User: The target is a bacterial AtuA-like ferredoxin-fold domain-containing protein.

Target sequence: MRIQLVRIAHARGGDKGDKADLGLFAYDVATYAVLKREVSAERVAAHFAGIAKGKVECFPLDNLLALKFVLHEALDGGAARSLRSDNLGKSLAAGLLRMEIEVPDDFPLRHPGPI

Starting binder: HETVEEAAAGLADETAEDAKHLADFLSDDDDPEEEERFMRNFLRNFALRQLARFPARVRVRVRVRKRGDSWDIDITFYIEEDGREIILTIYVNV

Folding the sequences together gives this model.
């Protein structure tokens, strides 16, 4: 079945200079394995293509059951001037949670969706 | 053969590394209490997962304080094994 990330994960973001750091956090090891497999830097870059034009890097943080995404040039992303608000990291994190992935049909869901 | 106490005491370097990564996800306008809670929750869960391989019963308490641009972190382990309780604390500054 196809679901938004918010159904199984939490996200949080910060920014420094012209880049944004987004964390995608699993609640357990089984969910983390799904996120590592399904949520690549390439897919995140495609998801934000209309907003952020820079490189996207992914760093697995296995100790934290988290994927760290670094979005370069997030503040200079073309027509995305509204992303320069006081809540840029929170806006990008909320946007990440709207991304859809495929999971097994009986996979446990933690949150209602979609958002 | 590593004991649960030795494993707990040995977590300081990885806790510091984890805390540095967690700090990357915080913004300047976050509530300090929320930031401390975020750090505490993830560091506690990490510690519990690292000790889950041992038969001992382990409880973990994490205290986090933001000190300007740094973080003071205390992790207290309450370890119960064979009717004996051991309490130990590691201290991390990042």

All structures and binding outcomes here are computed predictions, not laboratory measurements.

The first design is D29P/R49Y. Binder D29 grazes target D86 and N87, while binder R49 hydrogen-bonds to the target's N63 backbone and rests against its L65. Do these replacements impair binding?

Advisor: Yes, predicted binding is severely impaired. No reliable pose emerges, so contacts cannot explain the loss. The starting binder remains the running best.

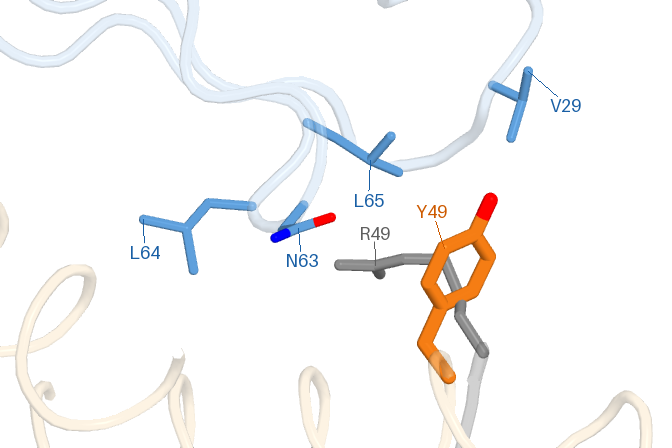
R49Y near target V29, N63, L64 and L65, with the old side chain gray, the new one orange and target residues blue. Only one of the repeated predictions is pictured each time, with dashes for its possible hydrogen bonds; some don't hold up in repeat predictions, and the text doesn't count them.

User: Binder E14, D18 and R49 all hydrogen-bond to target N63. True or false: E14L/D18A/R49V would cost some binding.

Advisor: True, predicted binding drops. Binder L14 makes no lasting contact, while A18 and V49 touch target L64 and L65 respectively. Losing the hydrogen bonds together may be the cause.

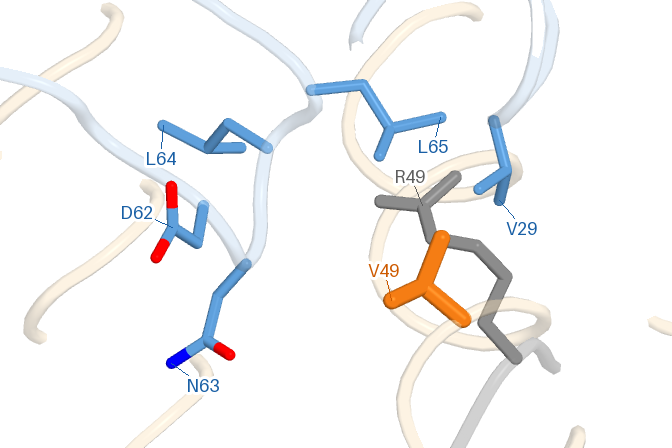
R49V near target N63, L64 and L65.

User: Binder A12 has no stable target contact, and L26 lies against target R12. Is the binder worse after A12K/L26F than the running best?

Advisor: No, it is predicted to bind better, and both replacements carry forward. Binder K12 finds no partner, while F26 meets target R12. An aromatic ring suits arginine's flat, charged end, a plausible reason, though neither replacement is tried alone.

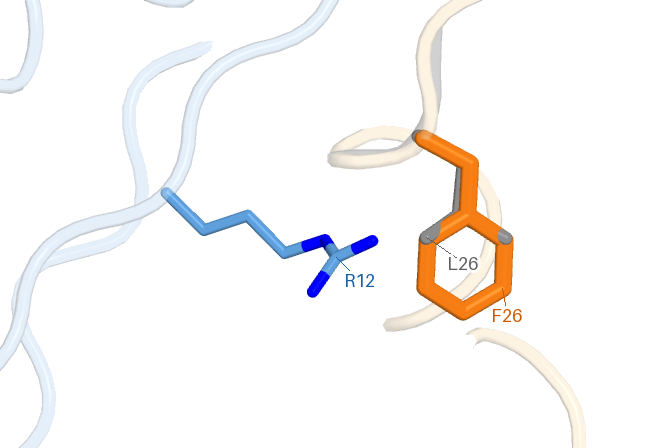
L26F beside target R12.

User: Binder D24 forms a salt bridge with target K68. Binder F25 nestles among target R12, D21, L22, G23, F25, L61 and K68. Does D24E/F25S impair binding?

Advisor: Yes, modelled binding is impaired. Binder E24 keeps the salt bridge, but S25 touches only target F25. Serine probably leaves the ring's space unfilled.

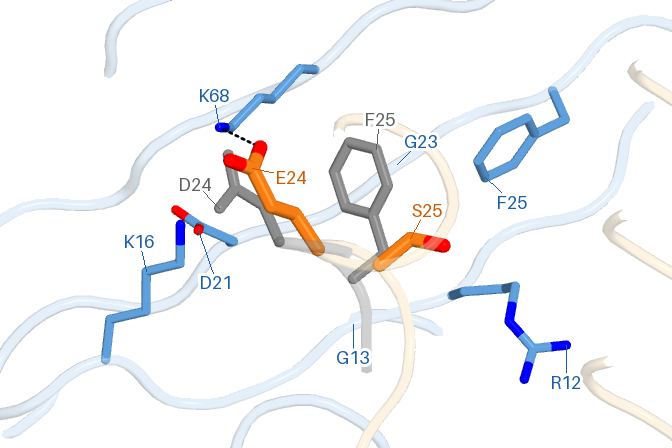
D24E/F25S near target R12, D21, F25 and K68.

User: True or false: D24H/F25I/R49D, changing those same positions and the arginine that reaches target N63 and L65, would cost binding.

Advisor: True, the predicted loss is large. The binder cannot be placed with confidence, perhaps because several anchors change at once.

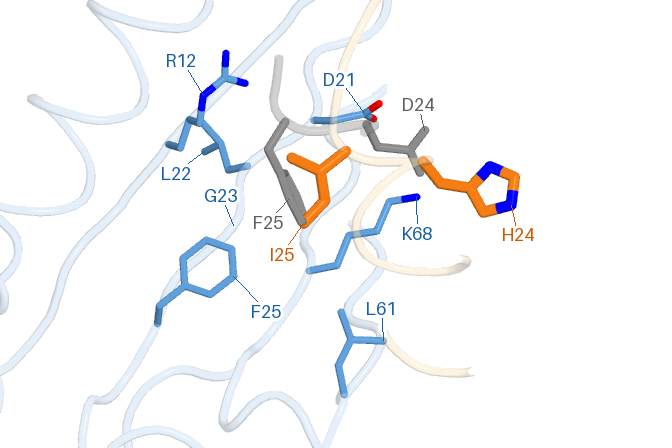
D24H/F25I near target R12, F25, L61 and K68.

User: Binder D24 and D29 pair with target K68 and K90 respectively, and binder F38 leans on target R12 and F25. Is the binder worse after D24K/D29A/F38M?

Advisor: Yes, it is predicted to bind far worse. Binder K24 sits near the likewise positive target K68, the bridge at position 29 disappears, and binder M38 shifts to target H10. Repulsion and lost aromatic packing may both contribute.

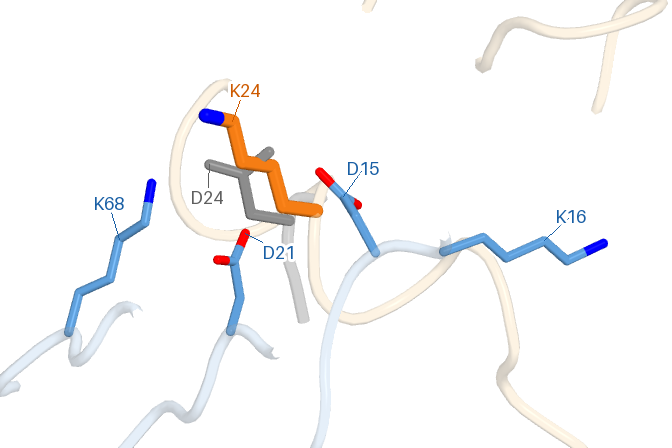
D24K near target D21 and K68.

User: Binder D18 hydrogen-bonds to target N63, while binder H21 and F26 touch target L61 and R12 respectively. Does D18N/H21L/F26M impair binding?

Advisor: Yes, binding is expected to weaken. Binder L21 adds contact with target L64, but binder N18 and E14 lack the hydrogen bonds to target N63, and M26 only brushes target R12. These losses seem to outweigh the added packing.

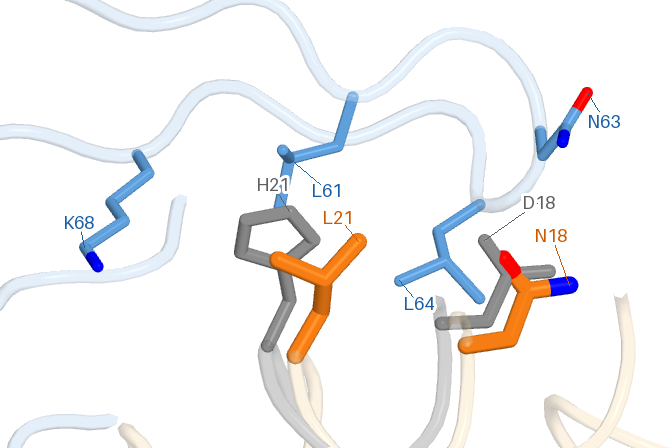
D18N/H21L near target L61, N63 and L64.

User: Binder S27 skims target G13 and G14, and binder F38 contacts target R12 and F25. True or false: S27A/F38L would cost binding.

Advisor: True, predicted binding falls sharply. Binder A27 reaches target K90, and L38 keeps only target R12. Binder F25 also loses its packing and backbone hydrogen bond with that arginine, suggesting a disturbed interface center.

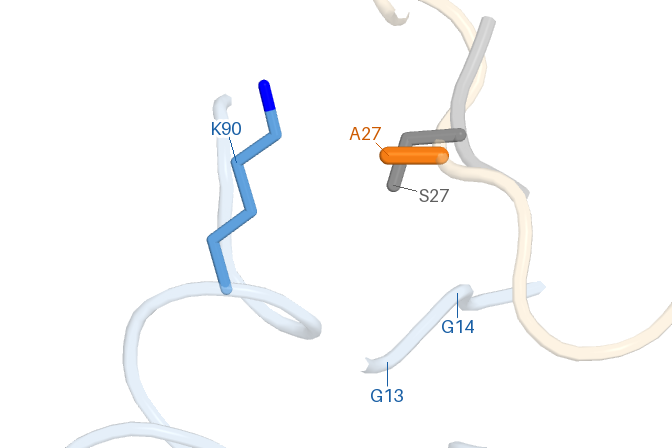
S27A near target G13, G14 and K90.

User: Binder P32 and N45 lack steady target contacts, while F42 rests on target F25. Is the binder worse after P32V/F42E/N45G?

Advisor: No, it is predicted to bind better and becomes the running best. Binder E42 still touches target F25 and adds a hydrogen bond to target H10, though binder D18 loses its bond to target N63. The new bond may explain the gain, but binder V32 and G45, despite lacking partners, could act indirectly.

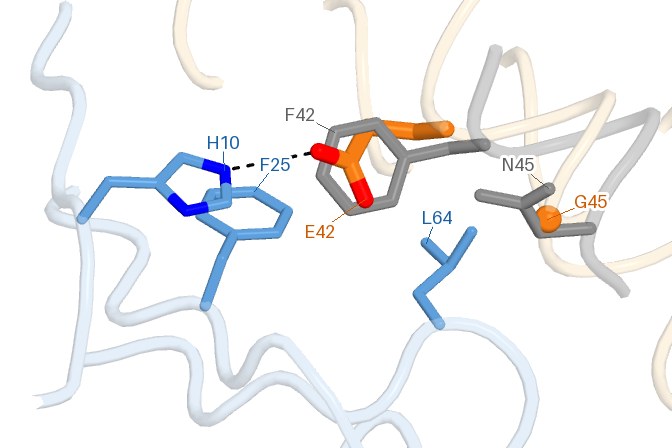
F42E/N45G near target H10, F25 and L64.

User: Binder L22 sits against target F25 and L64, and binder S27 grazes target G13 and G14. Does L22K/S27D impair binding?

Advisor: Yes, computed binding is greatly impaired, with no dependable pose to inspect. Placing a charged lysine against a hydrophobic patch is one possible cause.

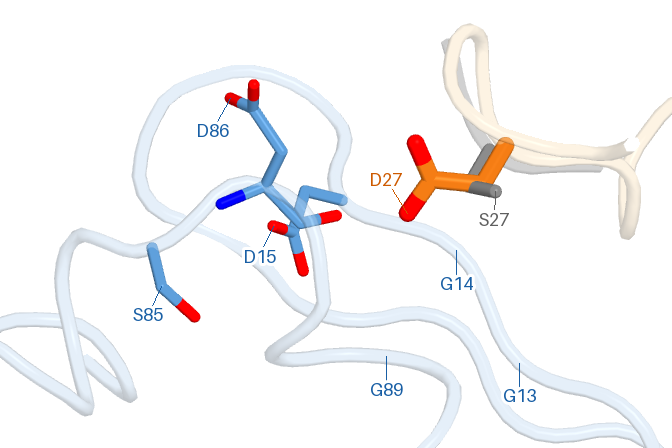
S27D near target G13, G14, D15 and D86.

User: Binder F26 contacts target R12, and binder E42 hydrogen-bonds to target H10. True or false: F26I/E42T would cost binding.

Advisor: True, much of the predicted binding is lost. Binder I26 scarcely reaches target R12, and T42 touches target L64 instead of H10 and F25. Binder E34 also loses its salt bridge to target R12. A looser hold on the strand carrying H10 and R12 is the likely reason.

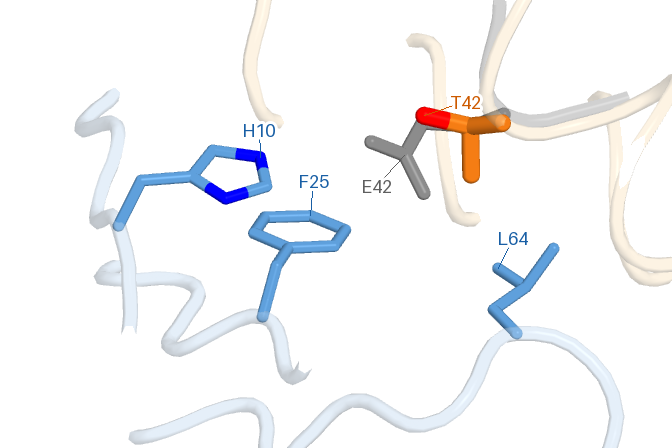
E42T near target H10, F25 and L64.

User: Binder E14 hydrogen-bonds to target N63, while binder D28 has no regular partner. Is the binder worse after E14N/D28N?

Advisor: No, it is predicted to bind about the same, and the running best stands. Binder N14 just brushes target N63 and binder N28 stays free, so that hydrogen bond appears dispensable.

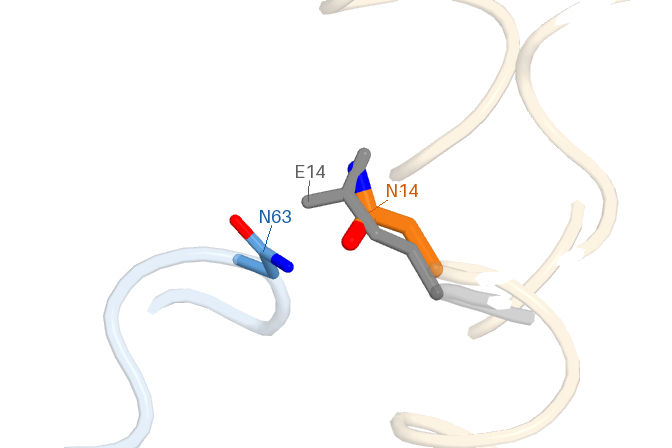
E14N beside target N63.

User: Binder D29 now has no steady contact, F38 meets target R12 and F25, and binder F46 meets target N63. Does D29V/F38Y/F46Y impair binding?

Advisor: Yes, predicted binding declines. Both tyrosines keep the old contacts, binder Y38 adds a hydrogen bond to target H10, and binder V29 grazes target D86 and N87. Binder E14 loses its seemingly dispensable bond, so the contacts leave this result unexplained.

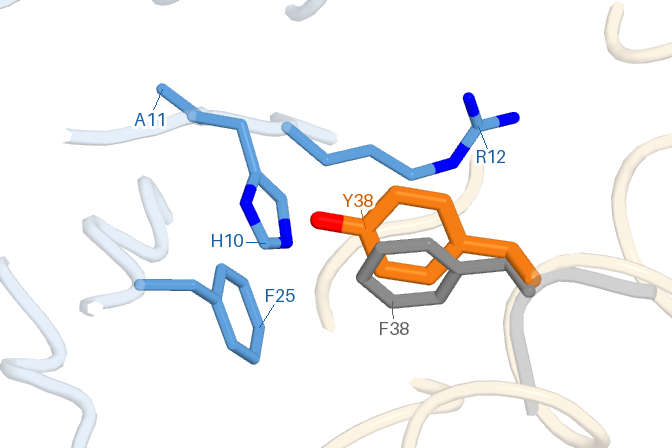
F38Y near target H10, R12 and F25.

User: Binder L22 touches target F25 and L64, binder D24 pairs with target K68, and binder E35 skims target R12. True or false: L22I/D24S/E35Q would cost binding.

Advisor: False; predicted binding is retained, though the running best is unchanged. Binder I22 keeps target L64, binder Q35 is free, and binder S24 and H21 hydrogen-bond to target K68. Those bonds may stand in for the salt bridge.

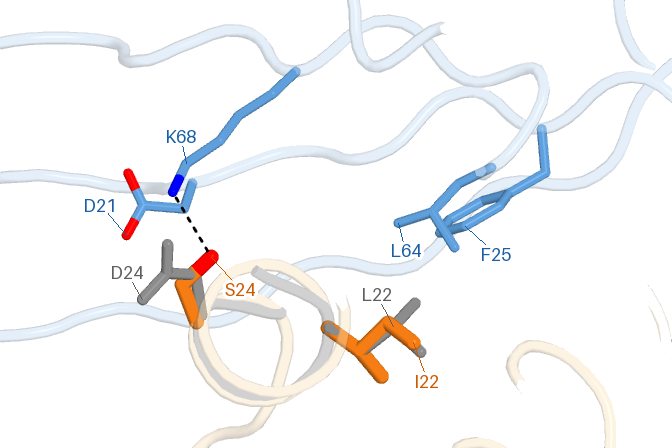
L22I/D24S near target D21, F25, L64 and K68.

User: Binder F25 lies over the target strands around G23, binder F26 meets target R12, and binder R49 reaches target N63 and L65. Is the binder worse after F25L/F26Y/R49M?

Advisor: Yes, it is expected to bind far worse. Without a trustworthy pose, the loss cannot be traced to particular contacts.

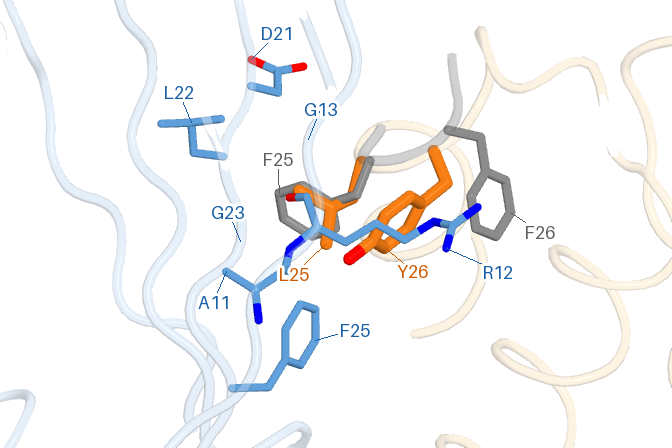
F25L/F26Y laid onto the earlier design's pose, near target R12, G23 and F25.

User: Binder S27 skims target G13 and G14, binder F38 meets target R12 and F25, and binder R49 bonds to target N63. Does S27D/F38W/R49Y impair binding?

Advisor: Yes, modelled binding suffers badly. Binder D27 hydrogen-bonds to the target's D15 backbone, and binder W38 keeps the old contacts. Binder Y49 touches target V29 and L65 but lacks the bond to N63. That loss, or an aspartate beside acidic target D15, may be responsible.

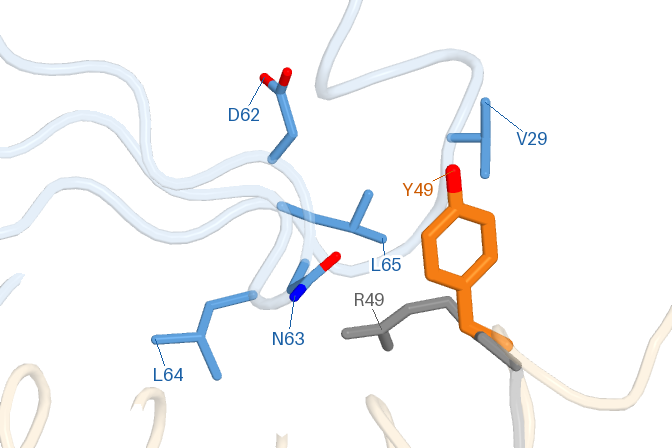
R49Y near target V29, N63 and L65.

User: Binder H21 touches target L61, binder D28 is free, and binder F46 touches target N63. True or false: H21F/D28S/F46M would cost binding.

Advisor: True, predicted binding weakens. Binder S28 and M46 leave their contacts unchanged, while F21 spreads across target L61, L64, A66 and K68. However, binder F25 loses target L61, and binder E42 loses target F25. The larger ring may be displacing more useful packing.

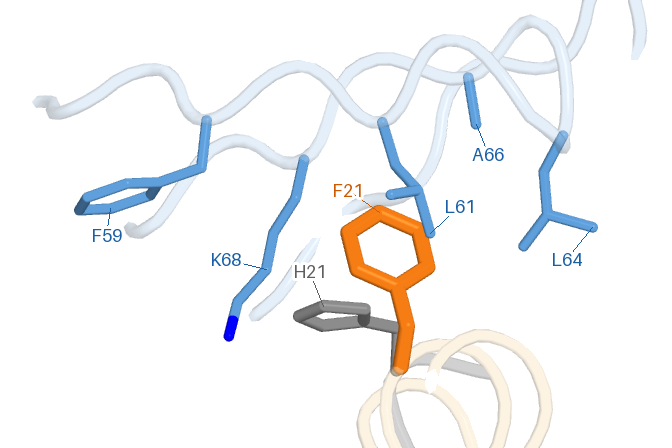
H21F near target L61, L64, A66 and K68.

User: Which design is best overall, and what does this target want?

Advisor: The best carries A12K/L26F/P32V/F42E/N45G. It has a confidently modelled interface and is predicted to bind far better than the start.

Its sequence: HETVEEAAAGLKDETAEDAKHLADFFSDDDDVEEEERFMRNELRGFALRQLARFPARVRVRVRVRKRGDSWDIDITFYIEEDGREIILTIYVNV

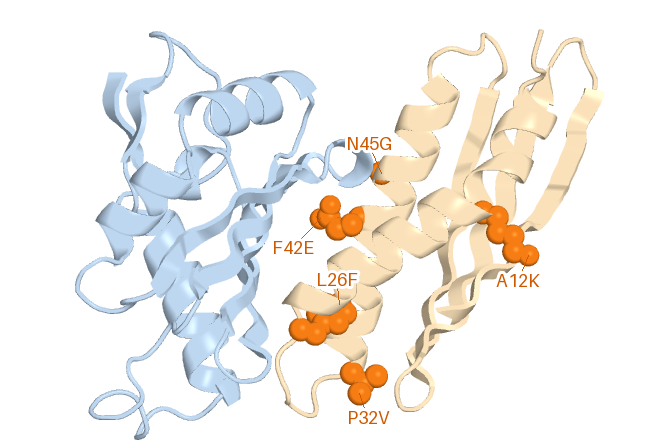
The final complex, with the target pale blue, the binder pale orange and side chains differing from the start as orange spheres.

The predictions favor phenylalanines at binder positions 25, 26 and 38, gathered around target R12, with binder F25 at the center and E34 supplying a salt bridge. They also favor glutamate at 42, reaching target H10, and arginine at 49, reaching the target's N63 backbone. Binder position 22 appears to need a hydrophobic side chain against target L64, and position 24 an aspartate or small hydrogen-bonding partner for target K68. Binder D18, H21, S27 and F46 seem best kept, while positions 14, 28 and 35 tolerate the neutral polar replacements tried.

The predictions disfavor designs with lysine at 22 or 24, aspartate at 27, smaller side chains at 25, or any replacement tried at 38 or 49, even when new contacts appear. Because every design changes several residues, each preference remains an inference.